# Editing a nanobody against an HxlR family regulator

The target was an HxlR family transcriptional regulator from Actinomycetes, possibly a single domain of it: MATGLTGYDLLAEACPTRQVVYRLGDKWTLLVLYALSQRPHRFRELQRAVEGISQRMLTQTLRGLERDGLVDRAVAPTTPPQVTYSLTALGISLSDVVVRVRVWAYENIERIEIARHSYDAAADSDMQ

The starting binder was a 112-residue nanobody: EVQLVESGGGLVQAGGSLRLSCVASGITSGILFMAWYRQPPGNERDWVATINGGYTFYADSVKGRFTVSRDNAKNTLYLQMNSLEPEDTATYYCWDFEYKIWGQGTLVTVSS

Residues are numbered sequentially along each chain, not by an antibody scheme. The site centered on helical target residues (Y34, S37, Q38 and several from I92 to V103), bordered by loop residues R39 and P40 and strand residues D72 and L87. All three of the binder's CDR loops reached it, as did framework residue W47.

Each trial changed the incumbent, the best design so far, and was compared with it. All structures and binding effects came from calculation rather than experiment.

## Trial 1: Y55→I

Binder Y55, in CDR2, lay against target V99, R100 and V103. Replacing it with isoleucine was predicted to diminish binding, and the variant could not be placed reliably on the target. Isoleucine is hydrophobic, but probably lacked the broad face with which a ring covers such a patch.

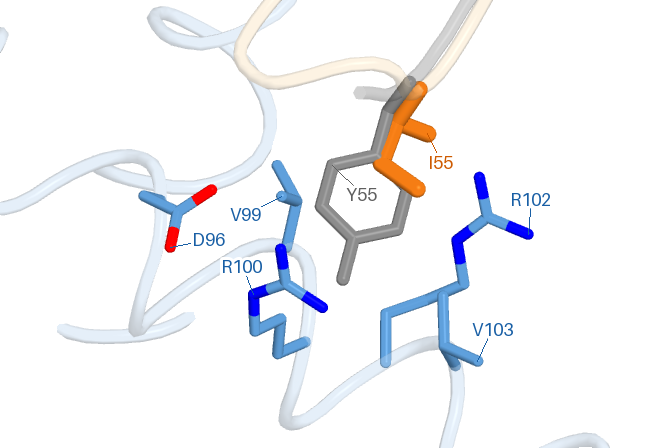
Y55→I near target V99, R100 and V103, with the old side chain gray, the new one orange and target residues blue. Dashes in these pictures mark polar contacts in a single prediction; the text counts only contacts that most of the models share.

## Trial 2: Y55→Q

The same tyrosine, resting on target V99, R100 and V103, became glutamine. This edit was computed to be unfavorable, and the binding geometry was uncertain. A flexible, polar amide was presumably a poor substitute for a ring beside valines.

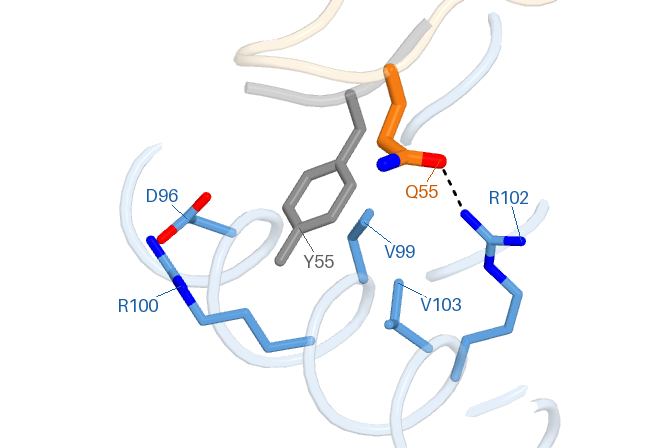
Y55→Q near target V99, R100 and V103.

## Trial 3: L32→D

In CDR1, binder L32 touched target I92. Aspartate here was predicted to be harmless, though no gain, and the incumbent stayed. D32 made no lasting contact with the target, suggesting that the leucine had contributed little.

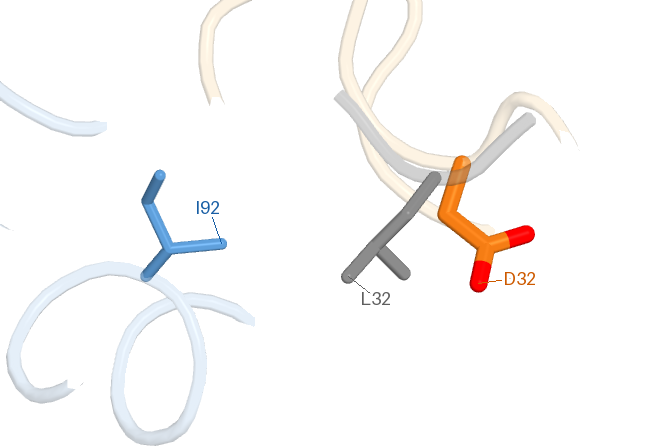
L32→D near target I92.

## Trial 4: E98→R

Binder E98, in CDR3, only grazed target I92. Reversing its charge was computed to be about neutral, and the edit was not kept. R98 did lie against I92, but that contact brought no evident benefit.

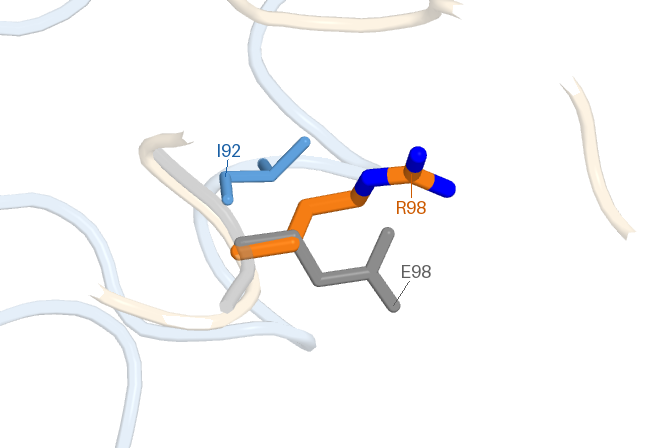
E98→R near target I92.

## Trial 5: T50→P

Binder T50, in CDR2, leaned on target Q38 and hydrogen-bonded to its backbone. Proline was predicted to be very harmful, and no dependable pose emerged. It has no hydroxyl to make that bond, and its ring may also have distorted the binder's backbone.

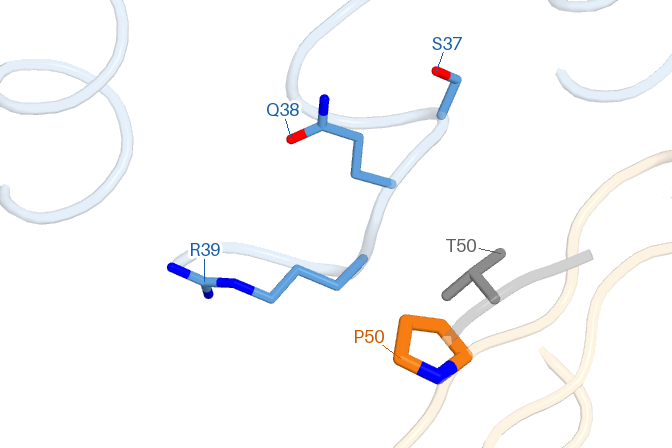
T50→P near target S37, Q38 and R39.

## Trial 6: T50→S

Serine removed a methyl group from the threonine that touched and hydrogen-bonded to target Q38. The edit was predicted to boost binding, and this variant became the incumbent.

S50 kept the bond to the Q38 backbone without the packing, while binder F97 lost contact with target R39. Those losses do not explain a gain. Together with the proline result, they suggested that the hydroxyl mattered and the methyl was dispensable, perhaps even crowding.

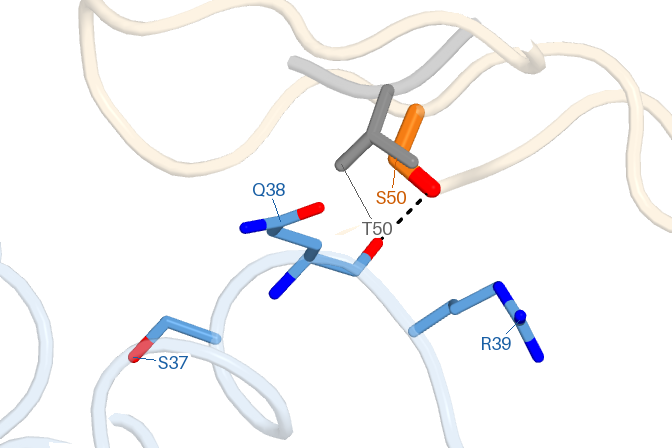
T50→S near target S37, Q38 and R39.

## Trial 7: F57→L

In the starting design, binder F57 of CDR2 nestled against target Y34, Q38 and V99. Leucine in its place was predicted to diminish binding sharply, leaving the complex poorly defined. Hydrophobicity alone seemed insufficient without the flat ring.

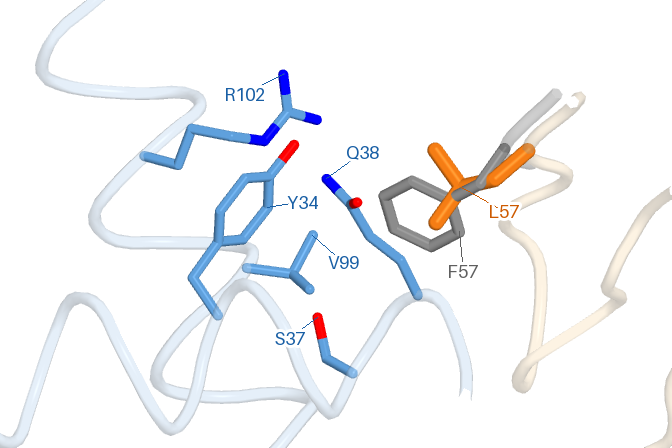
F57→L near target Y34, Q38 and V99.

## Trial 8: Y55→W

In the incumbent, binder Y55 touched target V99 and V103. Tryptophan was computed to be favorable and was carried forward with S50.

W55 covered target V99, R100 and V103 and added a hydrogen bond to D96. The indole apparently suited this helix in two ways: its broad face could lie on the valines and the arginine's hydrocarbon stem, while its NH could donate to the aspartate.

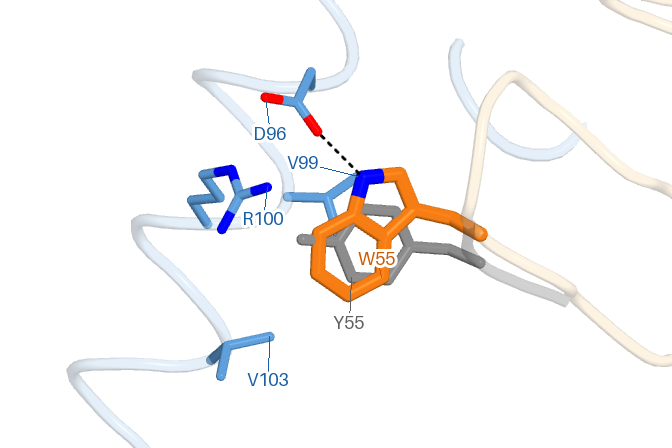
Y55→W near target D96, V99, R100 and V103.

## Trial 9: W55→R

Arginine replaced the tryptophan that bonded to target D96 and covered V99, R100 and V103. The edit was predicted to be strongly harmful, and the binder's placement became unreliable. Arginine could in principle pair with D96, but it brought positive charge near target R100 and, like isoleucine and glutamine, offered no aromatic ring.

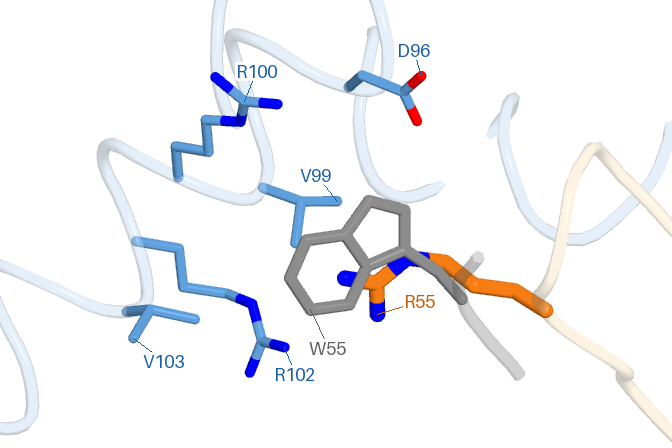
W55→R near target D96, V99, R100 and V103.

## Trial 10: F57→Y

Binder F57 now sat against target Y34, S37 and Q38. Adding a hydroxyl to its ring was computed to be highly unfavorable.

Y57 retained only the Q38 contact, and binder W55 lost its hold on target R100. The hydroxyl may have found neither room nor a partner, displacing the ring and disturbing its neighbor.

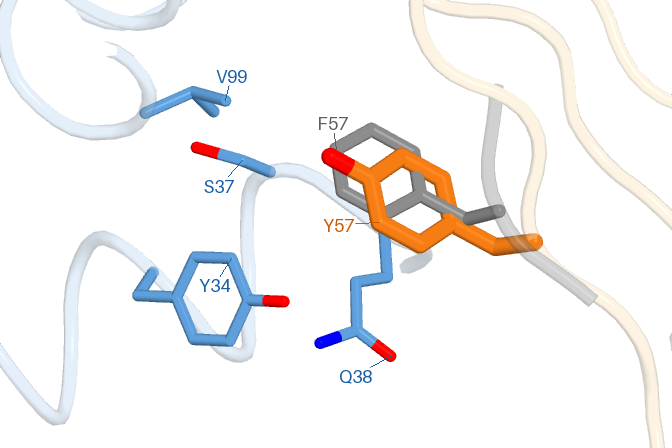
F57→Y near target Y34, S37 and Q38.

## Trial 11: F57→V

Valine took the place of the ring lying on target Y34, S37 and Q38. It was predicted to diminish binding greatly, and no trustworthy arrangement was found. Shorter even than leucine, it probably left much of the ring's space empty.

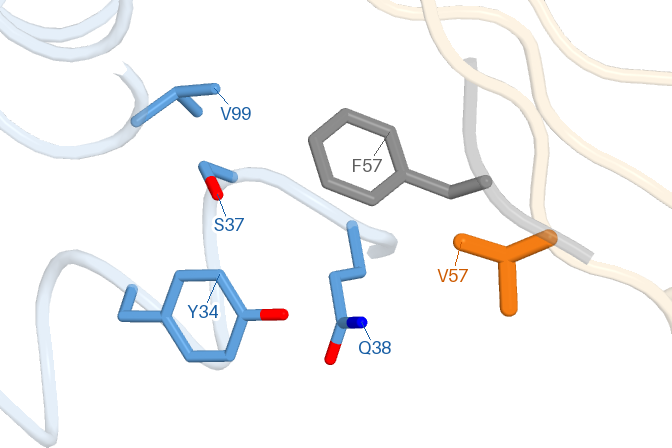
F57→V near target Y34, S37 and Q38.

## Trial 12: F57→T

The phenylalanine against target Y34, S37 and Q38 was next changed to threonine. This was predicted to be severely harmful, with the pose again in doubt. Since smaller side chains and the larger tyrosine all fared badly, the position appeared to depend on phenylalanine's particular shape.

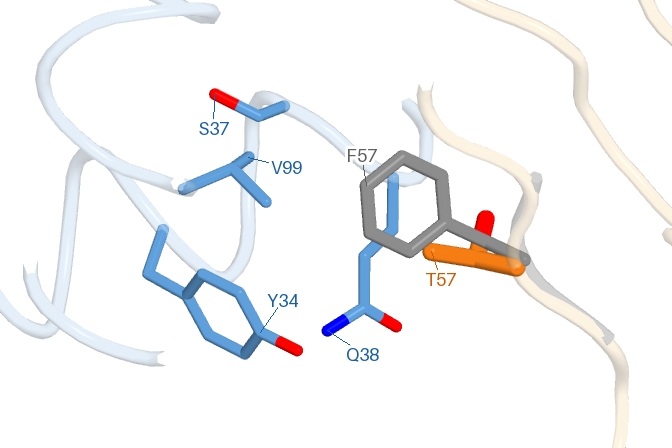
F57→T, laid onto the earlier design's pose, near target Y34, S37 and Q38.

## Trial 13: N52→A

Binder N52, in CDR2, hydrogen-bonded to the backbone of target S37 and to target S95. Trimming it to alanine was computed to be very unfavorable, and the model gave no clear binding mode. The amide had bridged separate helical stretches of the target, probably anchoring CDR2 in a way a methyl group could not.

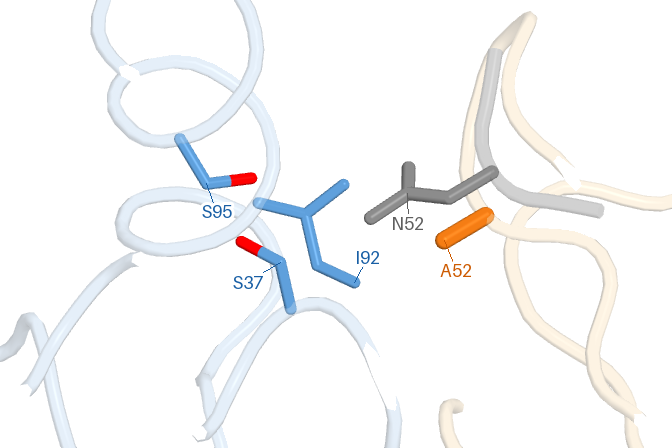
N52→A near target S37 and S95.

## Trial 14: F33→R

Binder F33, in CDR1, rested on target Q38 and I92. Arginine was predicted to diminish binding markedly and yielded no convincing pose. Losing the ring probably cost packing, and a charge would be poorly accommodated beside isoleucine and near target R39.

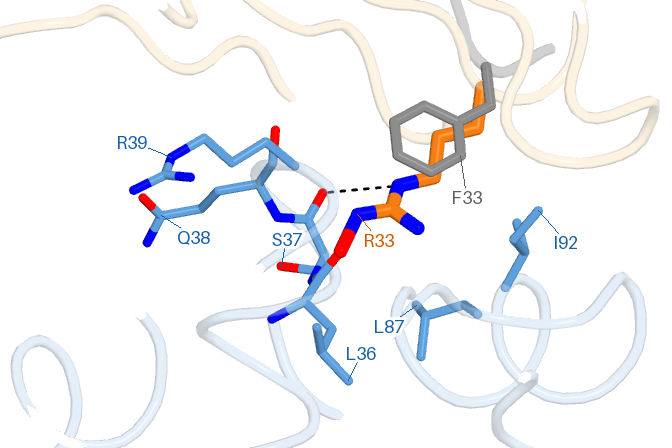
F33→R near target Q38, R39 and I92.

## Trial 15: F33→N

Asparagine replaced the same ring on target Q38 and I92. The edit was predicted to be harmful, though less so than arginine.

N33 kept only the I92 contact, and the interface shifted. Binder L32 left target I92, N52 lost its bond to target S95, and F97 moved from target P40 to I92. Binder W95 and K100 gained packing on target P40 and D72, respectively, without making up the difference. The ring of F33 may therefore have helped hold its neighbors in position.

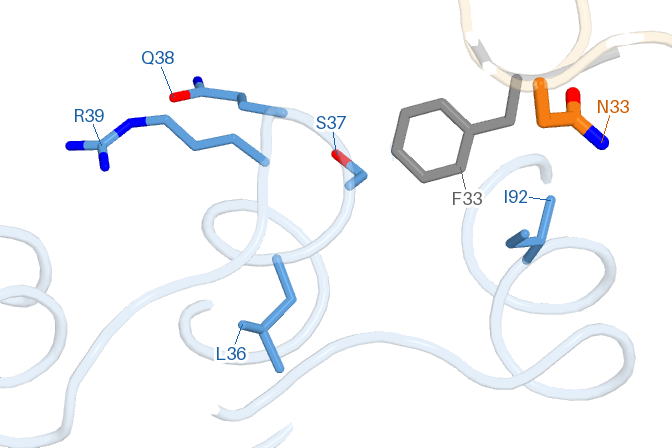
F33→N near target S37, Q38 and I92.

## Trial 16: L32→T

Binder L32, in contact with target I92, was shortened to threonine. Predicted binding was essentially unchanged, so the incumbent remained. T32 merely brushed I92, which agreed with the aspartate result that this contact was expendable.

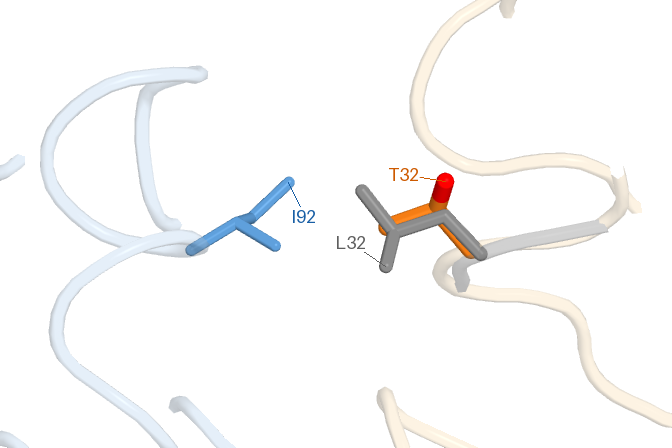
L32→T near target I92.

## Trial 17: F97→E

Binder F97, in CDR3, lay on target P40. Glutamate was predicted to be helpful, and the variant became the incumbent.

E97 still touched P40, reached target I92 and hydrogen-bonded to the backbone of target L87. Elsewhere, binder E44 formed a salt bridge with target R42, W95 met target P40, and F33 gained a contact with target S37 while F57 lost one. Glutamate's stem probably preserved packing while its carboxylate accepted a bond unavailable to phenylalanine, although the wider adjustments may also have contributed.

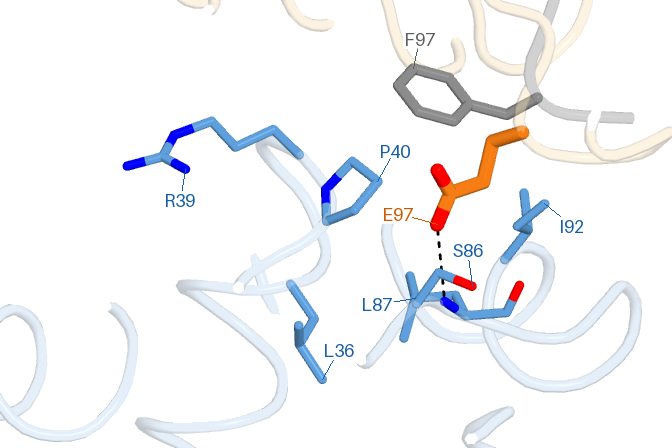
F97→E near target P40, L87 and I92.

## The final design

The best design overall carried T50→S + Y55→W + F97→E: EVQLVESGGGLVQAGGSLRLSCVASGITSGILFMAWYRQPPGNERDWVASINGGWTFYADSVKGRFTVSRDNAKNTLYLQMNSLEPEDTATYYCWDEEYKIWGQGTLVTVSS

It was predicted to bind far better than the starting nanobody, and its interface was modelled with confidence. Alongside the edited residues, binder W47 lay on target R39, while binder K100 formed a salt bridge with target D72 and hydrogen bonds to S86 and the L87 backbone.

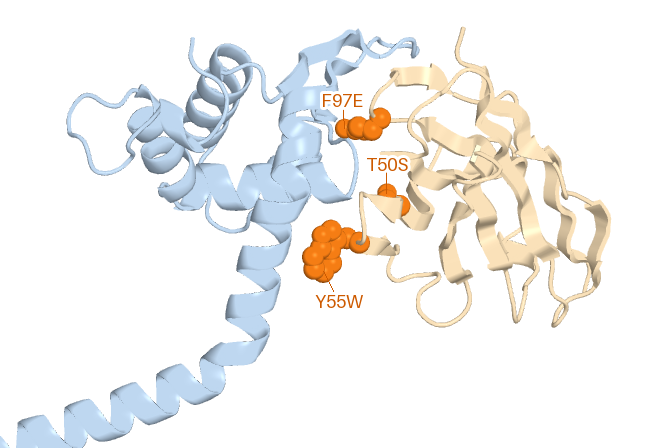
The final complex, with the target pale blue, the binder pale orange and side chains that differ from the start as orange spheres.

## What this target wants from a binder

The predictions favor aromatic side chains against the target's helices. Binder position 55 did best with tryptophan, covering target V99, R100 and V103 and bonding to D96. They favor phenylalanine at binder position 57, against target Y34 and Q38, and at 33, against target S37, Q38 and I92.

They also favor polar groups that meet the target's backbone: serine at binder position 50 for Q38, asparagine at 52 for S37 (with a further bond to target S95), and glutamate at 97 for L87. Binder positions 32 and 98 tolerated the edits tried. The salt bridges from binder E44 and K100 were never tested directly, so their value is unknown.

The predictions argue against non-aromatic replacements at binder positions 33, 55 and 57, against even tyrosine at 57, and against removing the hydrogen-bonding groups at 50 and 52.